Scientist: This site poses a mixed chemical problem. A greasy strip of valines lies beside acidic side chains, so a binder has to bury oil and answer negative charge at once. The target is a response regulator receiver protein from Bacteroidota, perhaps only one domain of it, and the starting binder is a nanobody. Both are numbered straight along the chain.

Target sequence: MKEVSILYICRNADIVDTMVRVINKTENWKGVGVQTDDQAMEIFSENNFDIILLGSGIEDASEKRLRSYFTSRCEDVIVIQHYGGGSGLLQTEILQALSQKE

Starting nanobody: QVKLQESGGGLVQPGGSLRLSCASSVPISEFILMGWYRQAPGKQRELVAGIGKKGRTNYADSVKGRFTISRDDAKNTVFLQMNSLTTEDTAVYYCNAVLMNSKDSGRYWGQGTQVTVSS

Here is the predicted structure of the unmutated complex.
Amino acid sequence: MKEVSILYICRNADIVDTMVRVINKTENWKGVGVQTDDQAMEIFSENNFDIILLGSGIEDASEKRLRSYFTSRCEDVIVIQHYGGGSGLLQTEILQALSQKE
Amino acid sequence: QVKLQESGGGLVQPGGSLRLSCASSVPISEFILMGWYRQAPGKQRELVAGIGKKGRTNYADSVKGRFTISRDDAKNTVFLQMNSLTTEDTAVYYCNAVLMNSKDSGRYWGQGTQVTVSS
């Protein structure tokens, strides 16, 4: 089974802790969570990620900055906005995104 | 198994300084990120300063130029030097570490240390 590395970004620390725990429940998925754009960019520059998951509270300017930063450094990275519906929809969103990557 | 213990908090007058320490039960070289967060009453926990595995630092705008994060891998400790303190810096300060790990959250928090800036 292929390992999937996921970077989760959300301004609320408790939500980050919860979402990373949910991500890590899935076999072969490895999640890392951060709260700020600077932390996200530092982690991305030093590690490989398949998916960037943007959580709640990410400002429009930050989303544009982050998307530009990630895609300029890795064309294959998938950036997803998680719009809610709780953790129950997360797996479906990620699997759909991965299927588009072929 | 990962345990983080903060120390160095206390009461200080405005303009004063404090140095916080966060001791880790495991080598801090294993973490991909460490940082200091703070939570004032009625507010969300916010990042104050972070430090990466290779020593790159980042700071909240409100503390830039006044606070310095550093690490000492030989002592398994991360520090926060806090200068020119104001009453707006009053909060519980938490050490946080991030481990890239597939079996748990990979995020570890200390118990917190109170910093109070009062004249």
């Amino acid at each position: 089974m292929k390992e999937v590395s996921i970077l989760y970004i959300c301004r609320n620390a408790d939500i980050v802790d919860t979402m990373v725990r949910v991500i890590n429940k899935t076999e072969n998925w490895k999640g890392v969570g951060v709260q700020t754009d600077d932390q996200a960019m530092e982690i991305f520059s030093e590690n490989n990620f398949d998916i960037i998951l943007l959580g709640s509270g990410i400002e429009d300017a930050s989303e544009k900055r982050l998307r530009s930063y990630f895609t300029s450094r890795c064309e294959d990275v998938i950036v997803i906005q998680h719009y809610g519906g709780g953790s129950g929809l997360l797996q479906t969103e990620i699997l759909q995104a991965l299927s588009q990557k072929e | 198994q990962v345990k983080l213990q903060e120390s160095g908090g206390g009461l200080v007058q405005p303009g004063g300084s404090l140095r916080l320490s966060c001791a880790s039960s495991v080598p801090i070289s294993e973490f991909i990120l460490m940082g200091w967060y703070r939570q004032a009453p009625g507010k969300q926990r916010e990042l104050v300063a972070g430090i990466g595995k290779k020593g790159r630092t980042n700071y909240a705008d409100s503390v830039k130029g006044r606070f310095t994060i550093s690490r000492d891998d030989a002592k398994n400790t991360v520090f926060l030097q806090m200068n020119s303190l104001t009453t707006e810096d009053t909060a519980v300060y938490y050490c946080n570490a991030v481990l890239m790990n597939s079996k748990d959250s990979g995020r570890y928090w200390g118990q917190g240390t109170q910093v109070t800036v009062s004249s």

What holds the starting complex together?

Colleague: Bear in mind that every structure and every binding change here comes from a computational model; none has been observed in an experiment. In the modelled start, the binder's Ile32 and Leu33, in CDR1, pack near the target's Val32, Gln39 and Ile43. In CDR3, Met100 packs on the target's Val32, Asn47 and Phe49, while Arg107 reaches its Asp17. The framework's Trp109 also hydrogen-bonds to Asp17. The start is our first baseline, meaning the best predicted design so far.

Scientist: Take two CDR3 mutations together, serine 105 to alanine and arginine 107 to tyrosine. Ser105 only grazes the target, near Asp17 and Asn24. Arg107 packs on the target's Val16 and Asp17, forms a salt bridge with Asp17 and hydrogen-bonds to the backbone of Gly33. What happens to predicted binding?

Colleague: It improves, plainly, so this pair becomes the baseline. Tyr107 packs on the target's Val16, Asp17, Val20 and Gly33, and the backbone of Ala105 hydrogen-bonds to Asn24. Perhaps the broader aromatic contact makes up for the lost charge pair, but the two mutations can't be separated.

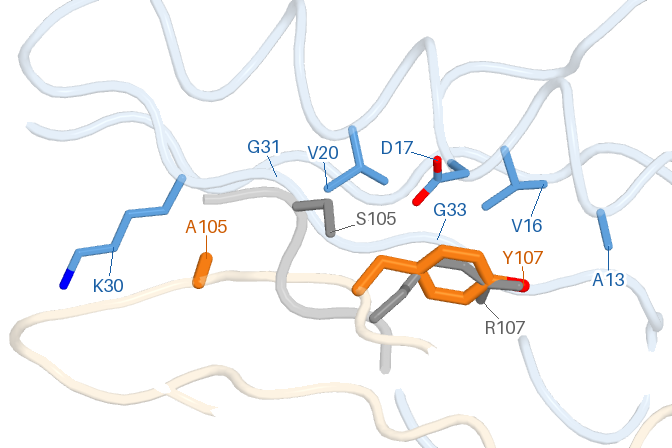
Serine 105 to alanine and arginine 107 to tyrosine, with the old side chains gray, the new ones orange, and target residues including Val16, Asp17, Val20 and Gly33 blue. Here and below, any dashes link polar atoms that lie close in one sampled model; the description keeps to bonds found in a majority of the models.

Scientist: Next, methionine 100 to glutamate with serine 102 to aspartate, also in CDR3. Met100 packs on the target's Ser5, Lys30, Val32 and Phe49, and the backbone of Ser102 hydrogen-bonds to Lys30. Does this render the binder less effective, as modelled?

Colleague: Yes, far less effective, so the baseline stands. The model can't place either new side chain reliably, so there are no contacts to explain the drop. A likely factor is that charged glutamate is a poor substitute for an oily side chain beside Val32 and Phe49.

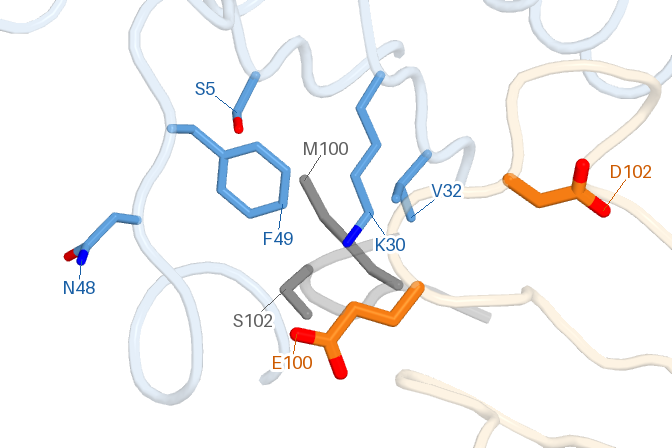
Methionine 100 to glutamate and serine 102 to aspartate, with the target's Ser5, Lys30, Val32, Asn48 and Phe49.

Scientist: What about alanine 105 to histidine plus tyrosine 107 to lysine? Ala105 packs on the target's Lys30 and bonds to Asn24 through its backbone; Tyr107 covers Val16, Asp17, Val20 and Gly33. Does the pair sacrifice predicted strength?

Colleague: Yes, a great deal of it, and the baseline is unchanged. Again the new side chains have no trustworthy position, so the contacts leave the cause open. Lysine does lack tyrosine's aromatic surface, which may matter against those valines.

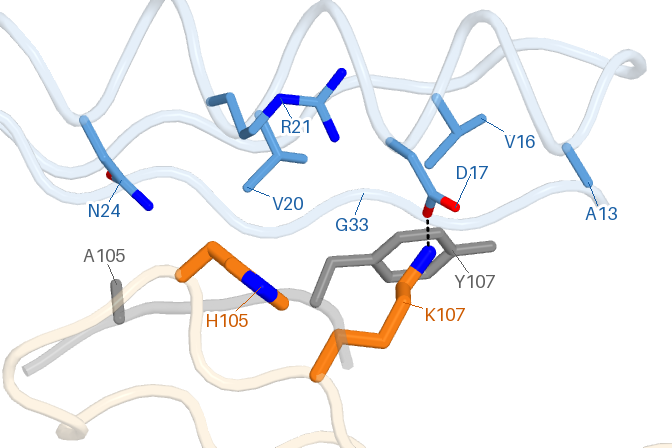
Alanine 105 to histidine and tyrosine 107 to lysine, with target residues including Val16, Asp17, Val20, Asn24 and Gly33.

Scientist: Now a single mutation, valine 98 to glutamine, at the start of CDR3. Val98 packs on the target's Val32. Does the variant show enhanced predicted affinity over the baseline?

Colleague: No, it's comparable, and the baseline stays. Gln98 leaves Val32 but packs on the target's Gly33 and hydrogen-bonds to its backbone. Elsewhere, Ile32 picks up Val32, while Arg45 loses a salt bridge with Asp14. Gains and losses probably offset each other.

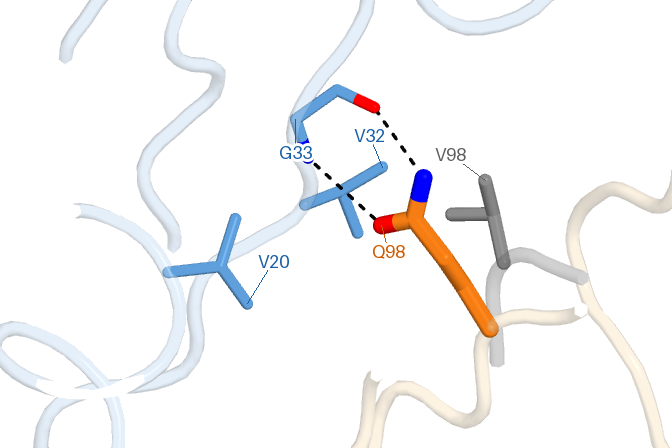
Valine 98 to glutamine, with the target's Val20, Val32 and Gly33.

Scientist: Help me understand tyrosine 107 to histidine, made alone. Tyr107 still packs on the target's Val16, Asp17, Val20 and Gly33. How does the change affect predicted recognition?

Colleague: Recognition improves by a large margin, and His107 joins the baseline. It packs on the target's Val20, Val32 and Gly33, and its side chain hydrogen-bonds to the backbone of Gly33. Histidine is both aromatic and polar, which may suit a spot offering oily side chains and exposed backbone together.

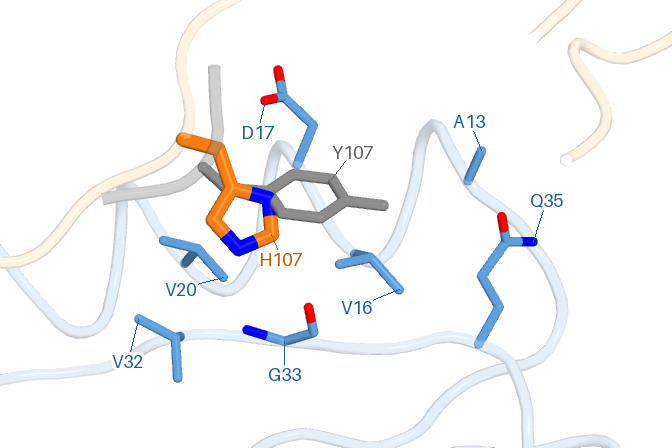
Tyrosine 107 to histidine, with target residues including Val16, Asp17, Val20, Val32 and Gly33.

Scientist: Over in CDR2, consider lysine 54 to arginine with arginine 56 to lysine. Lys54 packs on the target's Glu46 and Arg56 on its Glu42. What happens to predicted binding?

Colleague: Nothing much; it's roughly unchanged, so the baseline stays. Arg54 adds a salt bridge to Glu46, and Lys56 still packs on Glu42. Both positions keep their positive charge opposite an acid, which probably explains the tie.

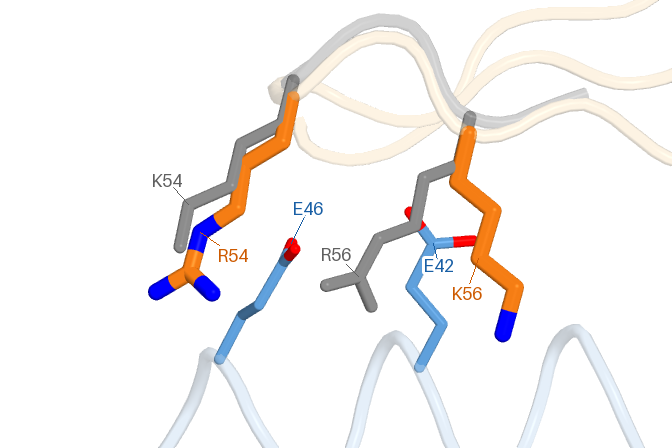
Lysine 54 to arginine and arginine 56 to lysine, with the target's Glu42 and Glu46.

Scientist: Back in CDR3, try valine 98 to leucine plus aspartate 104 to glutamate. Val98 packs on the target's Val32, and Asp104 sits loosely near Lys30. Is the binder predicted to be less effective?

Colleague: No, about equally effective, and the baseline is kept. Leu98 still packs on Val32, and Glu104 stays loosely near Lys30. Each mutation preserves the character of the side chain, oily or acidic, so a small effect seems reasonable.

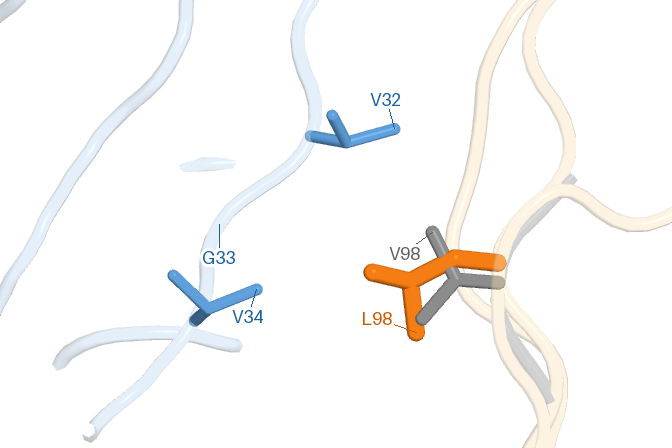
Valine 98 to leucine, with the target's Val32, Gly33 and Val34.

Scientist: Suppose lysine 103 becomes arginine while histidine 107 goes back to tyrosine. Lys103 hovers near the target's Lys30; His107 packs on Val20, Val32 and Gly33 and bonds to Gly33's backbone. Does that sacrifice predicted strength?

Colleague: Yes, heavily, so His107 stays in the baseline. Arg103 gains nothing new, and Tyr107 returns to the target's Val16, Asp17, Val20 and Gly33 without the hydrogen bond. Losing that bond may contribute, though Arg103 could share the blame.

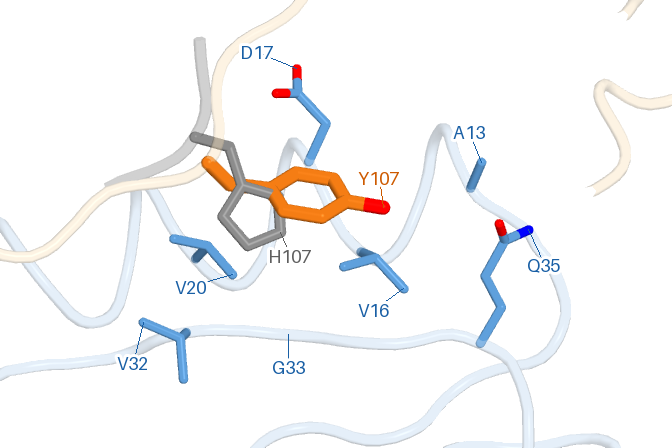
Histidine 107 to tyrosine, with target residues including Val16, Asp17, Val20, Val32 and Gly33.

Scientist: And the same histidine 107 to tyrosine, this time with methionine 100 to leucine? Met100 packs on the target's Ser5, Lys30, Val32 and Phe49, and His107 has the contacts we've just described. Is predicted affinity enhanced over the baseline?

Colleague: No, it's diminished, and the baseline holds. Leu100 keeps Lys30, Val32 and Phe49, adding Asn47 but losing Ser5. Tyr107 packs on the target's Val16, Asp17 and Val20 and hydrogen-bonds to Gln35. That new bond evidently doesn't make up for what histidine provides, though the leucine may also play a part.

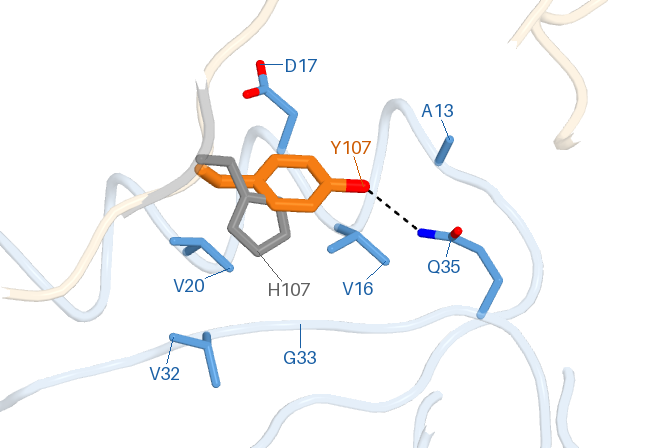
Histidine 107 to tyrosine in the variant that also carries leucine 100, with target residues including Val16, Asp17, Val20, Gly33 and Gln35.

Scientist: How about glycine 50 to proline, in CDR2, with valine 98 to tyrosine? Gly50 is only marginally close to the target's Gln39, and Val98 packs on Val32. What is the effect on predicted recognition?

Colleague: Recognition suffers badly, and the baseline remains. Neither new residue is placed with any certainty, so the contacts can't say why. Proline's rigidity and tyrosine's bulk are both plausible culprits.

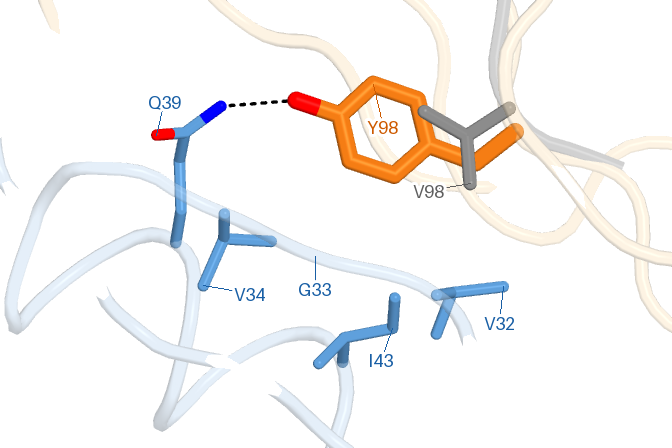
Valine 98 to tyrosine, with target residues including Val32, Gly33, Gln39 and Ile43.

Scientist: Then two large aromatics in CDR3: aspartate 104 to tryptophan and alanine 105 to tyrosine. Asp104 lies loosely by the target's Lys30; Ala105 packs on Lys30, with its backbone bonded to Asn24. What happens to predicted binding?

Colleague: Binding gets weaker, so the baseline is untouched. Trp104 finds no lasting contact with the target. Tyr105 packs on Asn24 and Lys30, but the backbone hydrogen bond to Asn24 is gone. The added bulk may disturb the loop there.

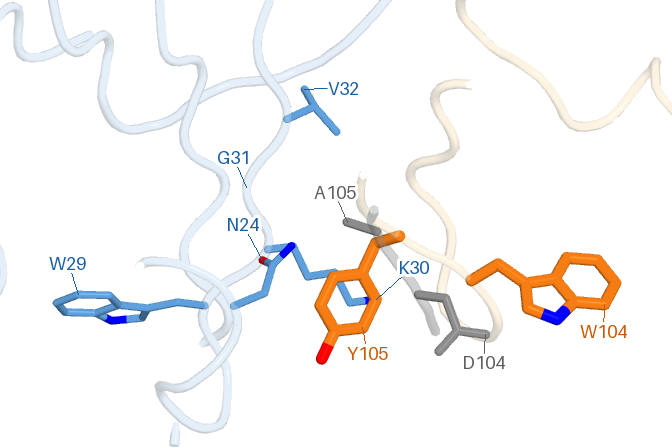
Aspartate 104 to tryptophan and alanine 105 to tyrosine, with target residues including Asn24, Lys30 and Val32.

Scientist: Try aspartate 104 to proline by itself. Asp104 has only that loose proximity to the target's Lys30. Does it render the binder less effective in the predictions?

Colleague: Yes, less effective, and Asp104 stays. Pro104 has no steady contact. Nearby, Asn101 loses its backbone hydrogen bond to the target's Lys30 and His107 loses Val32, though Met100 gains a backbone bond to Lys30. Rigid proline probably shifts the loop.

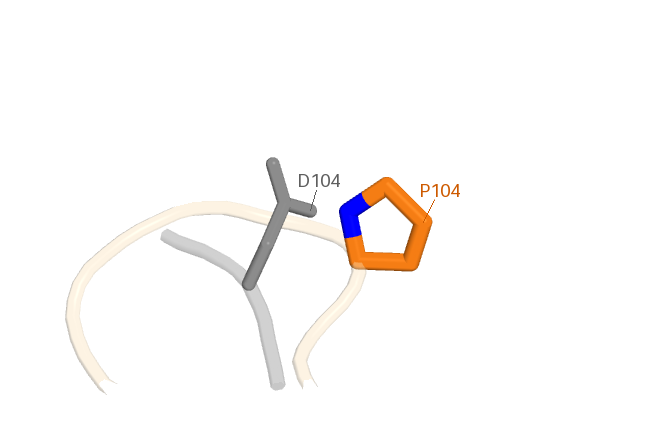
Aspartate 104 to proline, where no target residue is close enough to be drawn.

Scientist: Now glycine 106 to leucine with histidine 107 to phenylalanine. Gly106 skims the target's Val20, Asn24, Gly31 and Val32; His107 packs on Val20, Val32 and Gly33 and bonds to Gly33's backbone. Is predicted strength sacrificed?

Colleague: Yes, very much so, with no change to the baseline. The model gives neither side chain a dependable position. Phenylalanine can't form histidine's side-chain hydrogen bond, and leucine may be too bulky where glycine sits, but the two effects can't be divided.

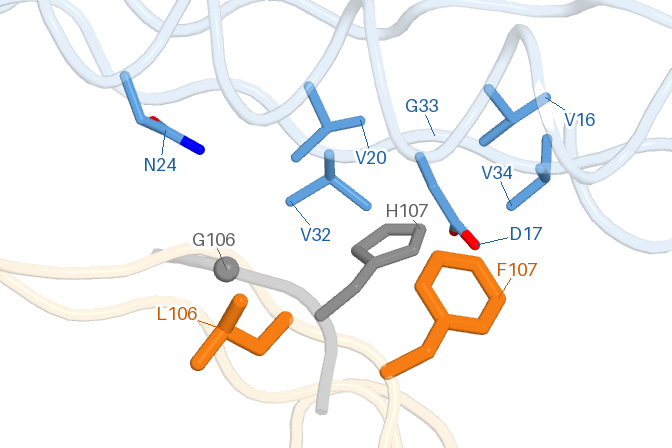
Glycine 106 to leucine and histidine 107 to phenylalanine, with target residues including Val20, Asn24, Val32 and Gly33.

Scientist: Glycine 106 again, now to glutamate, with serine 102 to histidine. Ser102 lies lightly against the target's Glu3 and Lys30, and Gly106 is where it was. Does this variant show enhanced predicted affinity?

Colleague: No, it's greatly diminished, and the baseline persists. The new side chains are again poorly defined, so the contacts offer no explanation. Any side chain at 106 may be too large for that spot, but histidine 102 could be responsible too.

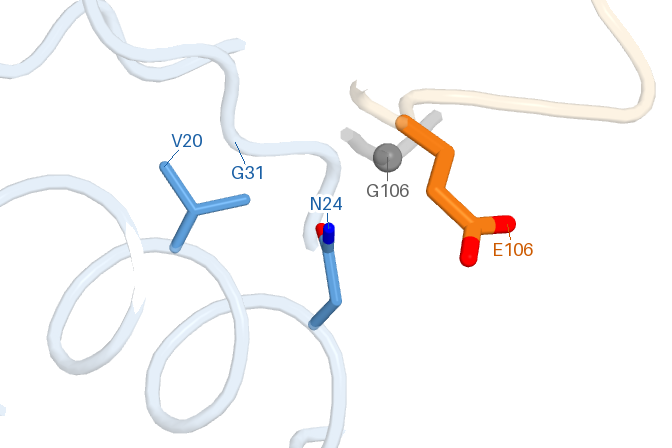
Glycine 106 to glutamate, with the target's Val20, Asn24 and Gly31.

Scientist: What do glycine 50 to asparagine and histidine 107 to threonine do together to predicted recognition? Gly50 just reaches the target's Gln39, and His107 keeps its packing and its bond to Gly33.

Colleague: Recognition suffers severely, so both original residues stay. Asn50 makes only light contact with the target's Gln39 and Glu42. Thr107 merely skims Asp17, Val20 and Gly33, with no hydrogen bond. Threonine is probably too small to replace the aromatic ring.

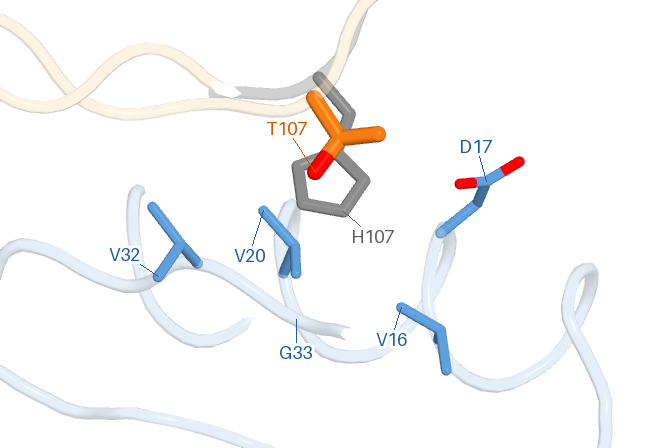
Histidine 107 to threonine, with the target's Val16, Asp17, Val20, Val32 and Gly33.

Scientist: Consider glycine 52 to phenylalanine, in CDR2, plus aspartate 104 to glutamate. Gly52 lies just within reach of the target's Glu42, and Asp104 is still loose beside Lys30. What happens to predicted binding?

Colleague: It improves, plainly, and both mutations enter the baseline. Phe52 packs on the target's Gln39, Glu42 and Ile43, while Lys54 and Arg56 form salt bridges with Glu46 and Glu42. Glu104 remains loosely placed. The new aromatic surface is the likelier source, since glutamate 104 also appears in the leucine 98 variant without a gain, but that isn't proof.

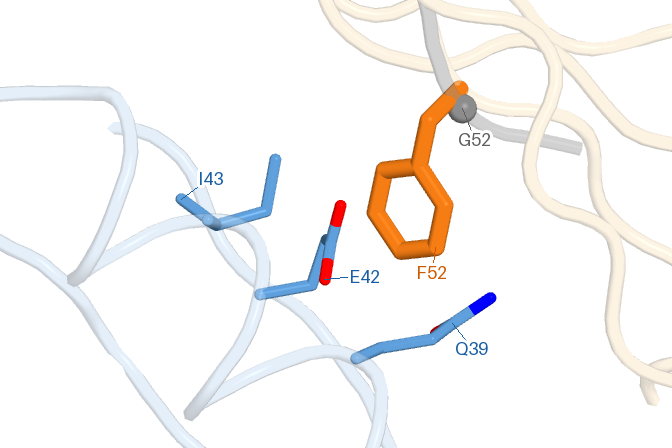
Glycine 52 to phenylalanine, with the target's Gln39, Glu42 and Ile43.

Scientist: And methionine 100 to phenylalanine with alanine 105 to serine? Met100 packs on the target's Ser5, Lys30, Val32 and Phe49; Ala105 packs on Lys30 and bonds to Asn24 through its backbone. Is the binder predicted to be less effective?

Colleague: No, equally effective, so the baseline stays as it is. Phe100 keeps all those contacts and adds the target's Asn47. Ser105 keeps the backbone bond and adds side-chain hydrogen bonds to Asn24 and to Gly31's backbone. Why these extras bring no gain isn't clear from the contacts.

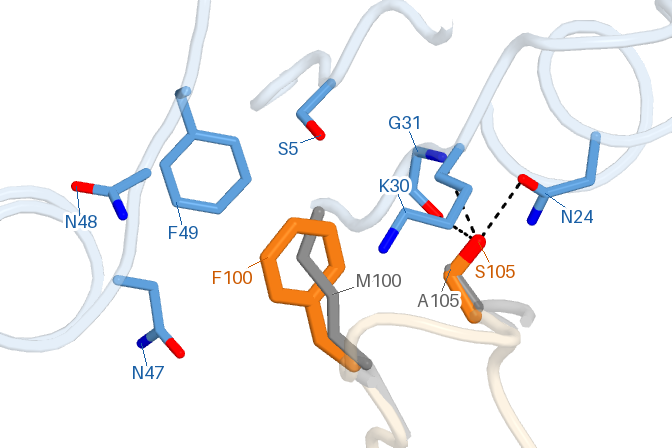
Methionine 100 to phenylalanine and alanine 105 to serine, with target residues including Ser5, Asn24, Lys30, Gly31 and Phe49.

Scientist: So which design stands as the overall best?

Colleague: The one carrying phenylalanine 52, glutamate 104, alanine 105 and histidine 107. It is predicted to bind far better than the start.

Best design: QVKLQESGGGLVQPGGSLRLSCASSVPISEFILMGWYRQAPGKQRELVAGIFKKGRTNYADSVKGRFTISRDDAKNTVFLQMNSLTTEDTAVYYCNAVLMNSKEAGHYWGQGTQVTVSS

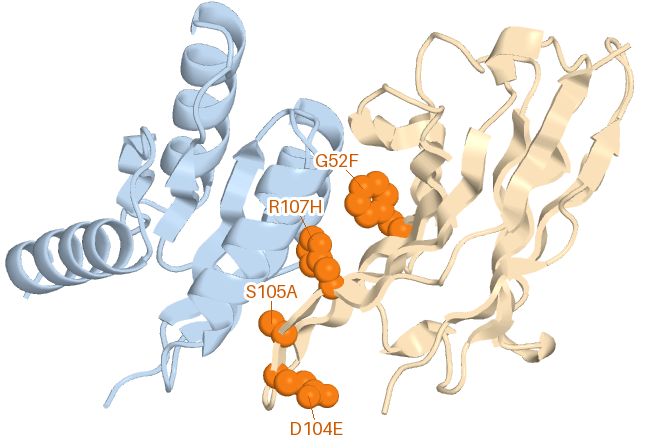
The whole final complex, with the target pale blue, the binder pale orange, and the side chains that differ from the start as orange spheres.

Scientist: What does this target want from a binder, then?

Colleague: The predictions favor histidine at 107, aromatic and polar, against the target's Val20, Val32 and Gly33. Tyrosine is weaker in the one clean comparison; lysine, phenylalanine and threonine also fail, but only alongside other mutations. At 100 they favor a large oily side chain, methionine or phenylalanine, over the target's Val32 and Phe49, and glutamate looks worth avoiding. Position 98 accepts valine, leucine or glutamine.

In CDR2, phenylalanine 52 appears to suit Gln39 and Ile43, with positive charges at 54 and 56 facing Glu46 and Glu42. Around the CDR3 turn, keep 105 small, leave glycine at 106 and serine at 102, and use an acid rather than proline at 104. Glycine 50 also looks best left alone. Apart from the proline result, those cautions rest on paired mutations, so they remain tentative.